# Fitting a helical minibinder to a transglycosylase SLT domain protein

Our target was a transglycosylase SLT domain-containing protein from a Gemmatimonadales bacterium, and the sequence we used may be just one domain of it.

Target sequence: MLSIVARSITFARPAAATSVPLVMMFSFAEVKPVAPAPASGDSTAVVPAAADTVSVAVAIPTAADSLVLESRLTRAELRPALEQYFGRFNNDPALVRQVARAVLREAERQNVAPSLIAAVLVTENTTLKPAAESSVGATGLMQVMPMHAGKLGCDSADLVDVDSNICHGTKILARNLRRTKSASTALLRYNGCVRGTNTPDCHRYPGRVLARAGRLRQEILAAVEPRGVEIVAMAER

Starting binder: MSKKERKKKIKELIKDQEEVVEETRQDFKKVLSQMLEAYEAGKLDEKALKLFLSRLEDISKMFEEDTEAFIRAMRKL

Predicted structure:
Amino acid sequence: MLSIVARSITFARPAAATSVPLVMMFSFAEVKPVAPAPASGDSTAVVPAAADTVSVAVAIPTAADSLVLESRLTRAELRPALEQYFGRFNNDPALVRQVARAVLREAERQNVAPSLIAAVLVTENTTLKPAAESSVGATGLMQVMPMHAGKLGCDSADLVDVDSNICHGTKILARNLRRTKSASTALLRYNGCVRGTNTPDCHRYPGRVLARAGRLRQEILAAVEPRGVEIVAMAER
Amino acid sequence: MSKKERKKKIKELIKDQEEVVEETRQDFKKVLSQMLEAYEAGKLDEKALKLFLSRLEDISKMFEEDTEAFIRAMRKL
Repeated sequence: MLSIVARSITFARPAAATSVPLVMMFSFAEVKPVAPAPASGDSTAVVPAAADTVSVAVAIPTAADSLVLESRLTRAELRPALEQYFGRFNNDPALVRQVARAVLREAERQNVAPSLIAAVLVTENTTLKPAAESSVGATGLMQVMPMHAGKLGCDSADLVDVDSNICHGTKILARNLRRTKSASTALLRYNGCVRGTNTPDCHRYPGRVLARAGRLRQEILAAVEPRGVEIVAMAER
Repeated sequence: MSKKERKKKIKELIKDQEEVVEETRQDFKKVLSQMLEAYEAGKLDEKALKLFLSRLEDISKMFEEDTEAFIRAMRKL
């Protein structure tokens, strides 16, 4: 019954050098950390599983601290806030639950913040229409181009399938995050703006997505505040 | 709903519930590891314990809700 569960946030007394107890850092090694994005300007969209590298970021409620706090939440803690969020855009509860679950699954698989995936999804498909198609053939919840269908190791090539589309879209987003120096550049690539095609004012796309992701992340953290805030406070001791 | 469509739906529901079970297991593992680390660090006081137990209760409640939804969906087929 009791399996190992490897994570804890316990903080040593901060001096100039942070000393996280070795046991806590060892526990982070059992979580699959994401390589930090270099030169992130605004906020990192990559879930920082960087407990191996920085224990100081855990205590302060900056944009980076908010990403670390989000990364500590379980799927059970995240899902109600995501269902509430997606429910603002579509009133089908079964669809809303399926989208939230798929976002959380792919967030964990790709080590991408759920708040960022959700922000891209709603920006690309505001009414959450699984069969949506753009004039250039971008398809479904995350507006995936057909040339990717079935080529990214997802279980299905059907881009109107909720789970398949979110798998494809999240893998493309994760690839862009790994290959670029900032979340803004990764988002420009996702939208296709880097080549100046498709939409007027597409240079504003990253700002819209990041603002939406930031608001959602704050809503998530507020929804779990009694647990999340106390965990951070405990760790600051 | 055709017999073929029903069989496909049953299979999808079961697979989806298997994922829920595994996700629940991982959530429990995460919190329990955090409790153990706090205990070993001498930081599992009464306040910390209450917080960890509340998180375990939330995981259990989510699993109960998912299981009830699964049972209801299966009964409609």

The site was rich in arginine. At its centre lay target residues Ser71 to Pro80, mostly helical, with a short loop at Leu73 and Thr74. One flank offered Arg97, Arg101 and Arg105, and the other offered Arg227 and the hydrophobic Ile231 and Met234. Our 77-residue binder laid two helices across this surface.

All structures and binding outcomes here were computational predictions, and none was measured. A script chose the mutations, and we compared each variant with the best design so far, which we called the reference.

## 1. Both helices and the loop

We began with Ser33Asn/Lys43Val/Leu51Lys. Ser33, on helix 1, had no steady target contact. Lys43, in the loop, grazed target Met234 and Arg237, and Leu51, on helix 2, packed against target Glu230.

The variant ranked far lower, with no reliable placement on the target. A lysine near target Arg227 may have been unwelcome, but we could not separate the three mutations.

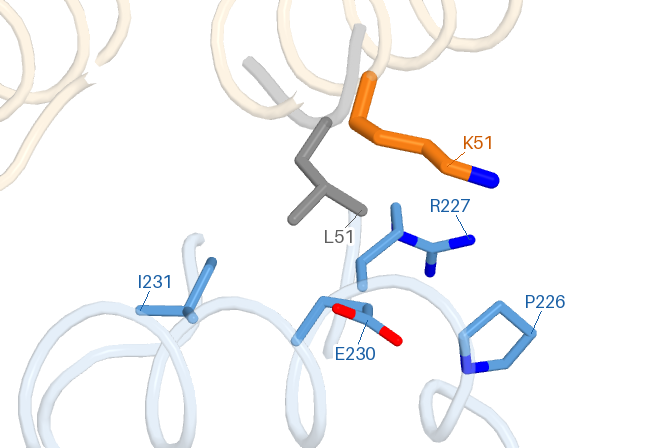
Leu51Lys on the reference pose near target Arg227, Glu230 and Ile231, with the old side chain gray, the new one orange and target residues blue. Here and below, any dashes link polar atoms that lie close in one sampled model; only those that persist from model to model count as bonds in the text.

## 2. An aromatic ring at position 59

Ile59Phe stood alone. The isoleucine, on helix 2, only brushed target Thr74 and Ala76.

We saw a large predicted loss, and the complex became uncertain. So close to the target's central stretch, there was probably too little room for a rigid ring.

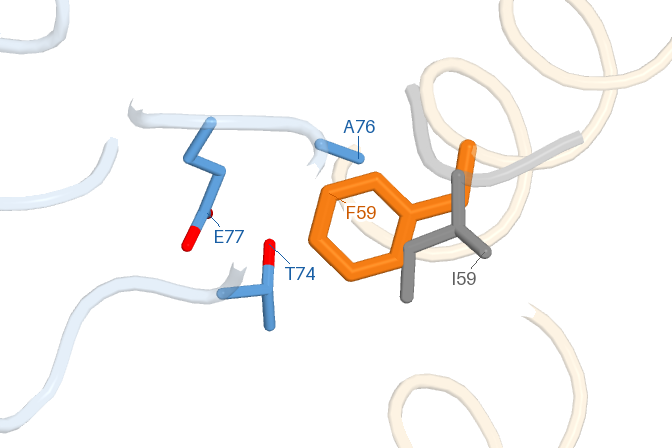
Ile59Phe on the reference pose, beside target Thr74, Ala76 and Glu77.

## 3. Branched side chains in helix 1

In Leu32Ile/Gln34Thr/Glu37Thr, only the original Gln34 reached the target, lightly touching Arg72.

This variant fell far below the reference and had no dependable binding mode. All three new side chains branch at the beta carbon, which helices tolerate poorly, so the cost may have been in the binder's own fold.

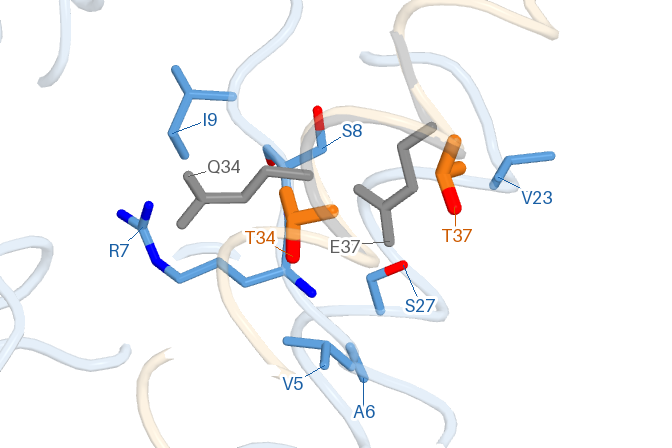
Glu37Thr and Gln34Thr on the reference pose, with target Val5 to Ile9, Val23 and Ser27.

## 4. Same charges, shorter side chains

Arg25Lys/Glu37Asp changed two helix 1 residues, neither in steady contact with the target.

The result was a large predicted gain, and this became the reference. The binder shifted its pose, yet neither new residue formed a lasting contact. The contacts did not explain the gain, and neither mutation could be credited alone.

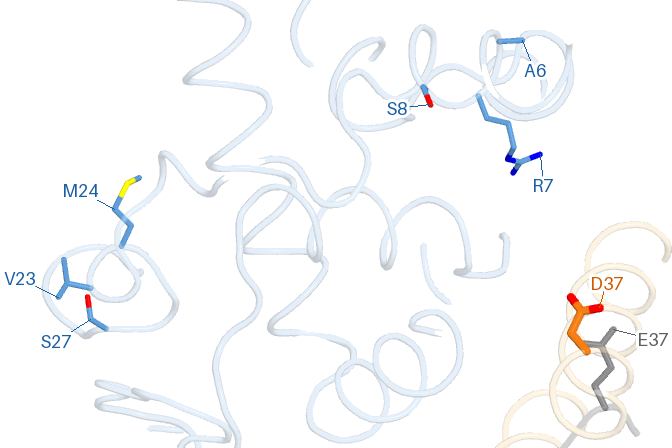
Glu37Asp with target Ala6, Arg7, Ser8, Val23, Met24 and Ser27.

## 5. Two salt-bridging acids

Next came Glu19Arg/Asp66Glu. Glu19, on helix 1, formed salt bridges with target Arg101 and Arg105, though it also lay near target Asp163. Asp66, on helix 2, paired with target Arg79.

The pair ranked far lower, leaving the binder's position unresolved. Facing two arginines with a third was a plausible cause, although the longer acid at 66 might also have fitted badly.

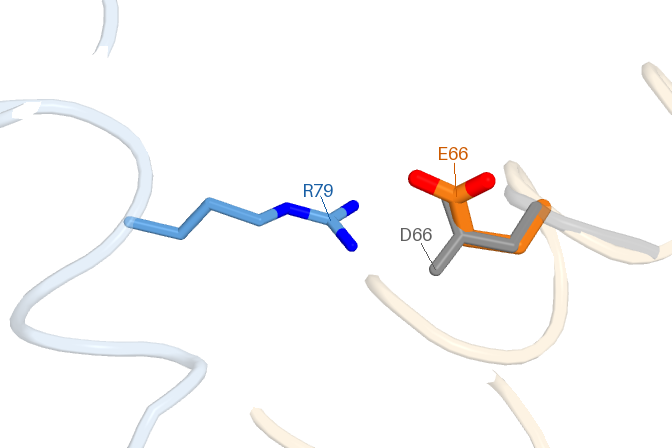
Asp66Glu on the reference pose, next to target Arg79.

## 6. An aromatic ring at position 51

Leu51Tyr replaced a helix 2 leucine that packed against target Arg227, Glu230 and Met234.

It ranked higher, and we carried it forward. The pose shifted, and the tyrosine settled against target Gly228 and Ile231. Binder Glu23 lost its salt bridge to target Arg75, and binder Arg55 its packing on target Arg227. Glycine leaves an open patch that a flat ring can cover, which probably outweighed those losses.

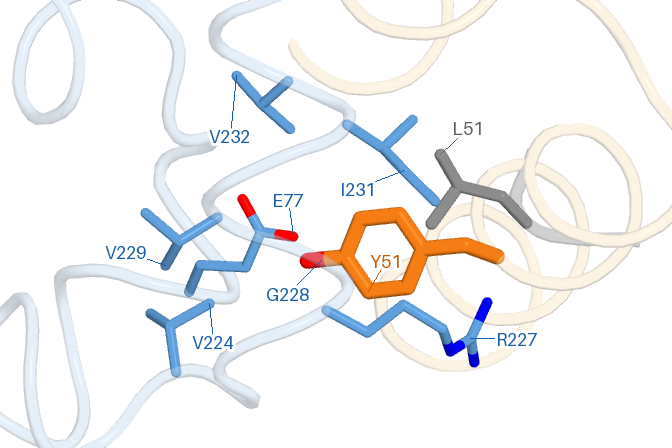
Leu51Tyr among target Arg227, Gly228, Val229, Ile231 and Val232.

## 7. Polar residues at the centre

Asp27Glu/Arg55Leu/Asp58Glu involved both helices. Asp27 packed on target Thr74 and Arg75 and hydrogen-bonded to the backbone of Arg75 and Ala76. Arg55 bonded to the backbone of target Arg72 and formed a salt bridge with Glu77. Asp58 just reached target Ala76.

The predicted loss was large, and no convincing complex emerged. Leucine cannot make the arginine's polar bonds, and glutamate at 27 may have overshot the backbone that aspartate met.

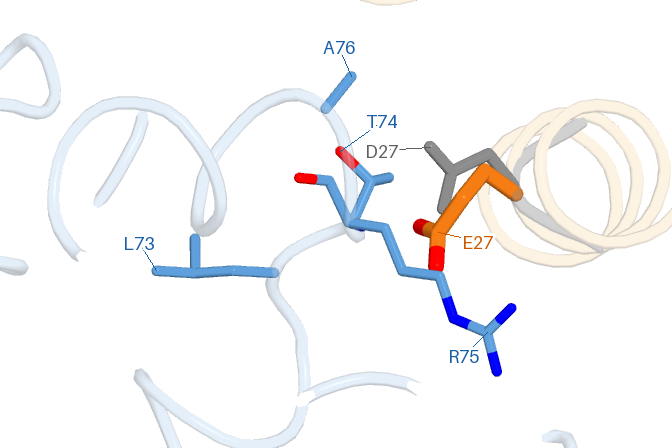
Asp27Glu on the reference pose, against target Leu73, Thr74, Arg75 and Ala76.

## 8. Positions 26 and 48

With Gln26Lys/Ala48Met, we changed a helix 1 glutamine that hydrogen-bonded to target Arg75 and a helix 2 alanine that packed on target Ile231.

This one ranked far lower. Lys26 found target Glu108 but sat near the like charge of Arg75, while Met48 packed on target Glu230 and Met234. The pose moved, gaining some central contacts but losing others, along with binder Asp16's salt bridge to target Arg97. Repulsion, extra bulk or both may have displaced the binder.

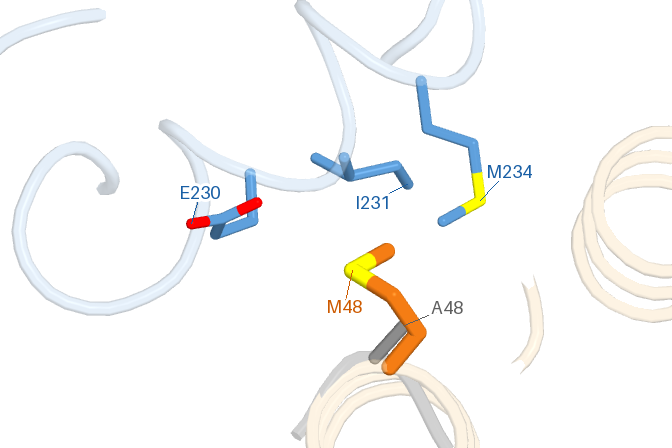
Ala48Met with target Glu230, Ile231 and Met234, the old binder laid onto the new pose.

## 9. Two arginines and a glycine

Lys30Arg/Val31Gly/Tyr51Arg followed. Lys30, on helix 1, hydrogen-bonded to the backbone of target Ser71 and Leu73 and packed on Arg72 and Leu73. Val31 skimmed target Thr74, and Tyr51 lay on target Gly228 and Ile231.

The ranking dropped sharply, and the binder could not be placed with confidence. The ring was gone, glycine could loosen the helix, and arginine might not fit the lysine's backbone site.

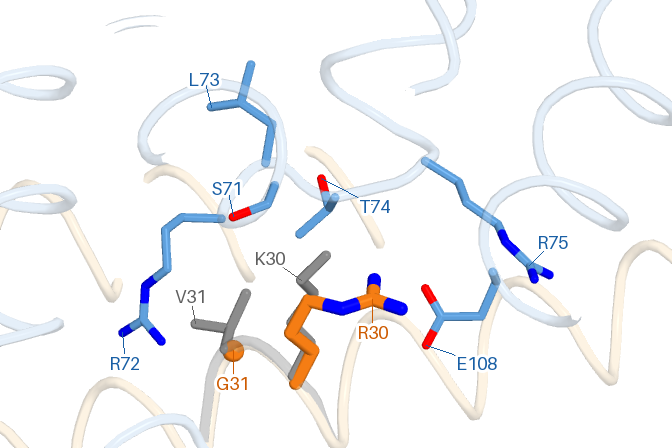
Lys30Arg and Val31Gly on the reference pose, with target Ser71 to Arg75 and Glu108.

## 10. Two rings and an acid

In Val20Tyr/Asp27Trp/Met62Glu, the original Val20 lay at the fringe of target Arg97 and Arg101, and Asp27 held the target backbone at Arg75 and Ala76. Met62, on helix 2, packed on target Ala76, Arg79 and Pro80.

Here we got a large predicted loss and no trustworthy pose. Tryptophan cannot accept hydrogen bonds as aspartate does, and glutamate probably suited the alanine and proline surface poorly.

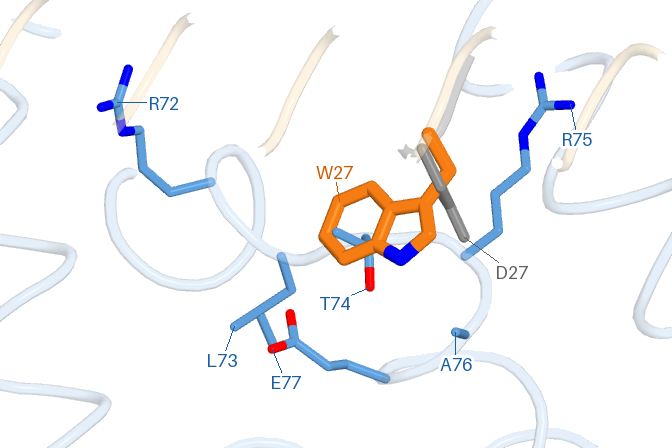
Asp27Trp on the reference pose, beside target Arg72 to Glu77.

## 11. Along helix 2

Phe52Tyr/Arg55Gln/Asp66Lys altered three contacts. Phe52 packed on target Ile231, Arg55 engaged target Glu77 and the Arg72 backbone, and Asp66 bridged target Arg79 and Arg97.

The variant ranked far lower. In its shifted pose, Tyr52 lay on target Met234, Gln55 kept only a hydrogen bond to target Glu77, and Lys66 approached the like charge of target Arg101. Binder Met62 came off target Arg79 and Pro80. New helix 1 contacts with target Arg75 and Arg79 apparently could not make up for the lost charge pairs and packing.

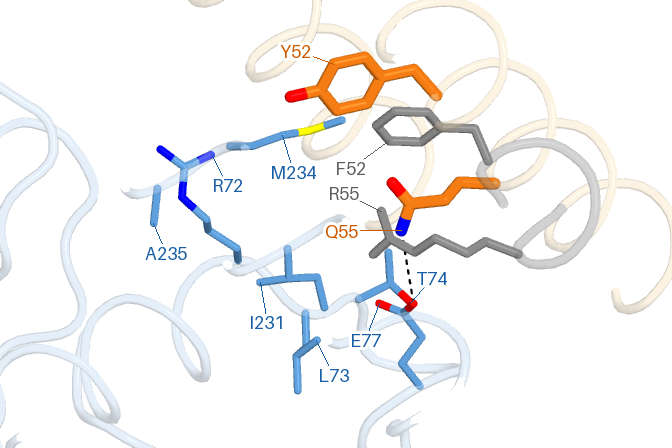
Arg55Gln and Phe52Tyr with target Arg72, Glu77, Ile231 and Met234.

## 12. More bulk at 34 and 48

Gln34Tyr/Ala48Val enlarged two side chains. Gln34 packed on target Arg72 and hydrogen-bonded to its backbone, while Ala48 rested on target Ile231.

A large predicted loss followed, with the docking left in doubt. Both variants that enlarged Ala48 had fared badly, suggesting tight space, though losing the glutamine's bond could equally explain this one.

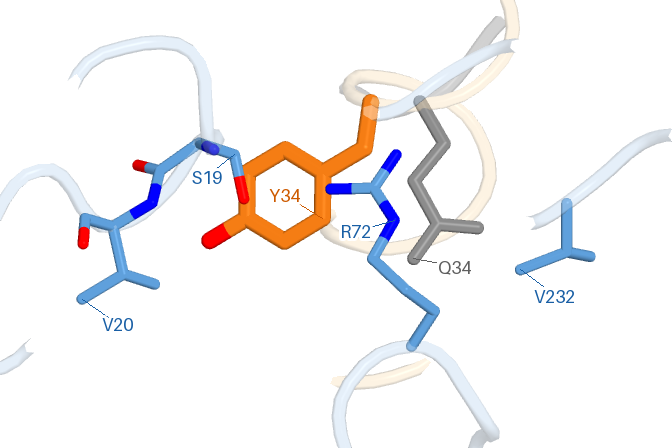
Gln34Tyr on the reference pose, with target Ser19, Val20, Arg72 and Val232.

## 13. Rearranging charges

Then came Lys30Glu/Gln34Arg/Lys47Glu. Lys30 and Gln34 both bonded to the target backbone between Ser71 and Leu73. Lys47, on helix 2, made only glancing contact with target Arg227 and Ile231.

These mutations ranked far lower and gave no credible pose. Even on a positive surface, an acid probably could not replace a lysine that donated hydrogen bonds to backbone carbonyls. Arg34 may also have repelled target Arg72.

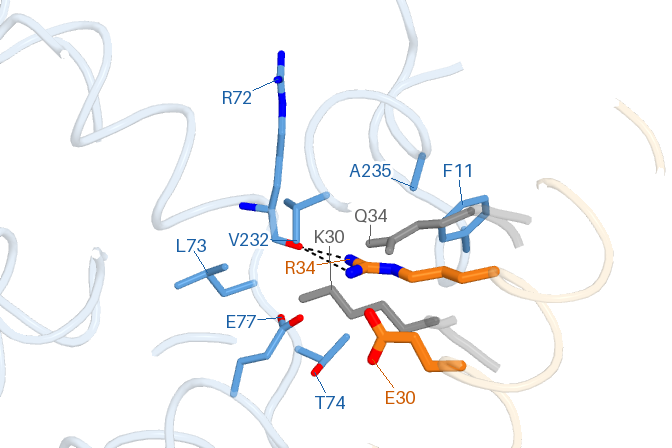
Gln34Arg and Lys30Glu with target Arg72, Leu73, Thr74 and Glu77.

## 14. Positions 28, 29 and 37

Phe28Leu/Lys29Glu/Asp37Glu lay entirely in helix 1. Phe28 and Lys29 had no steady target contact, and Asp37 only grazed target Arg72.

This brought a predicted gain and became the reference. Glu37 formed a salt bridge with target Arg72, while Leu28 and Glu29 stayed off the interface. Binder Ser54 gained a hydrogen bond to target Arg227, Arg55 packed on target Glu77, and Lys30 moved its packing to target Thr74. The longer acid and the more negative net charge may both have helped. Still, the starting binder had Glu37 without that bridge, so context evidently mattered.

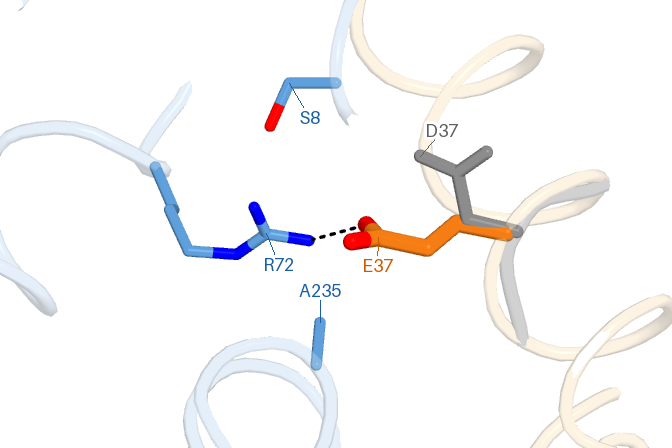
Asp37Glu with target Ser8, Arg72 and Ala235, the old binder laid onto the new pose.

## 15. Spread along helix 1

Of the residues replaced in Lys3Glu/Asp16Glu/Ser33Leu, only Asp16 held a steady contact, a salt bridge with target Arg101.

The variant ranked lower. Glu16 reached both target Arg97 and Arg101, and the other two still made no lasting contact. However, the pose shifted, costing the Ser54 bond to target Arg227 and the Arg55 packing on target Glu77. The extra bridge may have come at helix 2's expense.

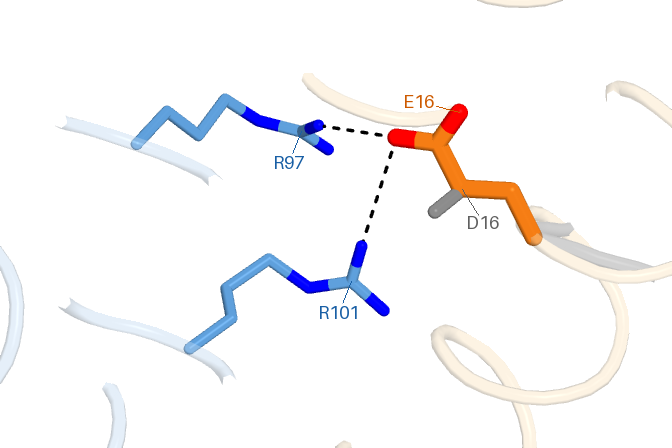
Asp16Glu with target Arg97 and Arg101, the old binder laid onto the new pose.

## 16. Positions 19, 30 and 62

Before Glu19Asp/Lys30Tyr/Met62Ser, Glu19 was only loosely touching target Arg101 and Arg105. Lys30 bonded to the backbone of target Ser71 and Leu73, and Met62 covered target Ala76, Arg79 and Pro80.

We saw another large predicted loss, with no well-defined complex. Tyrosine probably could not reproduce the lysine's bonds, and serine was likely too small to fill in for methionine.

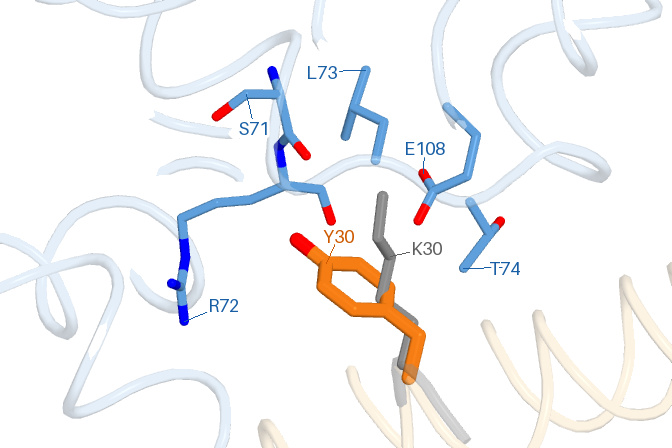
Lys30Tyr on the reference pose, near target Ser71 to Thr74 and Glu108.

## 17. An acid at position 26

In Gln26Glu/Ser33Leu/Ile59Val, the old Gln26 hydrogen-bonded to target Arg75, Ser33 had no steady partner, and Ile59 brushed target Thr74 and Ala76.

It ranked below the reference. Glu26 formed a salt bridge with target Arg75 and packed on Arg13, Leu33 made no steady contact, and Val59 just touched target Ala76. These contacts did not readily explain the loss. Ser33Leu had also appeared in variant 15, making it a suspect, but it was never tested alone.

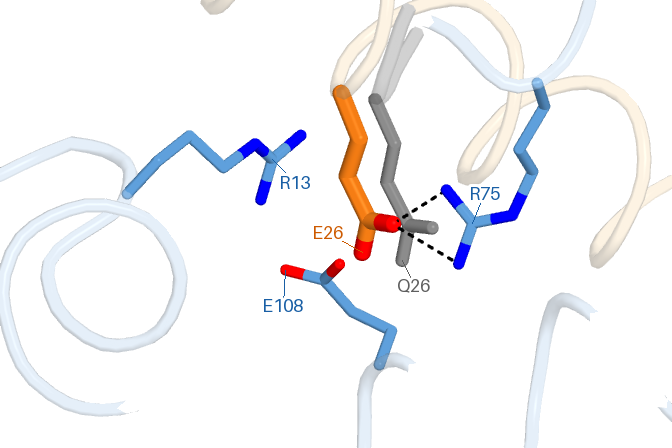
Gln26Glu with target Arg13, Arg75 and Glu108.

## 18. A histidine at position 26

Gln26His changed only the glutamine that hydrogen-bonded to target Arg75.

The ranking was essentially unchanged, so we kept the reference. Histidine bonded to and packed on target Glu108 instead, and in the shifted pose binder Asp16 gained a backbone hydrogen bond with target Arg101. One polar contact seemed to substitute for another.

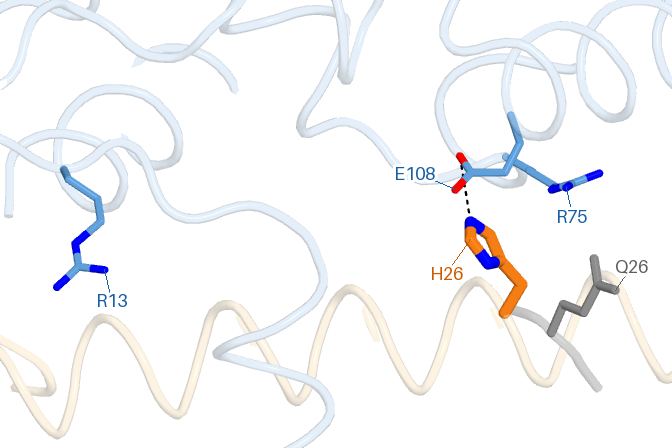
Gln26His with target Arg13, Arg75 and Glu108.

## What the predictions favored

The best design was variant 14, which ranked far higher than the start and had a confidently predicted interface. It carried Arg25Lys/Phe28Leu/Lys29Glu/Leu51Tyr, with position 37 back at its original glutamate.

Final binder: MSKKERKKKIKELIKDQEEVVEETKQDLEKVLSQMLEAYEAGKLDEKALKYFLSRLEDISKMFEEDTEAFIRAMRKL

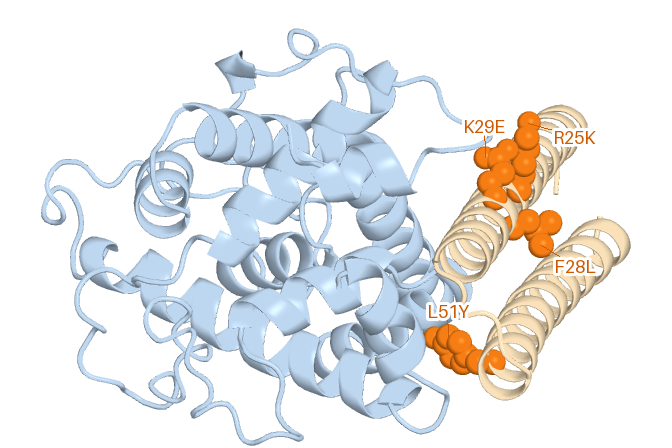
The final complex, with the target pale blue, the binder pale orange and side chains that differ from the start as orange spheres.

At the centre, the predictions favored polar side chains that gripped the target's backbone: binder Asp27 at target Arg75 and Ala76, Lys30 at Ser71 and Leu73, and Gln34 and Arg55 at Arg72, with Arg55 also pairing with target Glu77. Every variant that altered one of these ranked far lower, though always with other mutations present.

Around that centre, the favored design met target arginines with acids: binder Asp16 and Glu23 at Arg101, Glu37 at Arg72, Asp58 at Arg227, and Asp66 at Arg79 and Arg97. Position 26 accepted either glutamine or histidine.

For packing, the clearest preference was tyrosine at binder position 51, lying over target Arg227, Gly228, Ile231 and Val232. Beside it, a small Ala48 and Phe52 met target Ile231, while Met62 covered target Ala76, Arg79 and Pro80.

The predictions argued against an aromatic ring at 59 and, less directly, against bulk at 48, small or charged residues at 62, and positive charges at 19, 26, 51 or 66. Added salt bridges were not enough by themselves. The favored binder paired with the surrounding arginines while keeping its backbone bonds and close packing intact.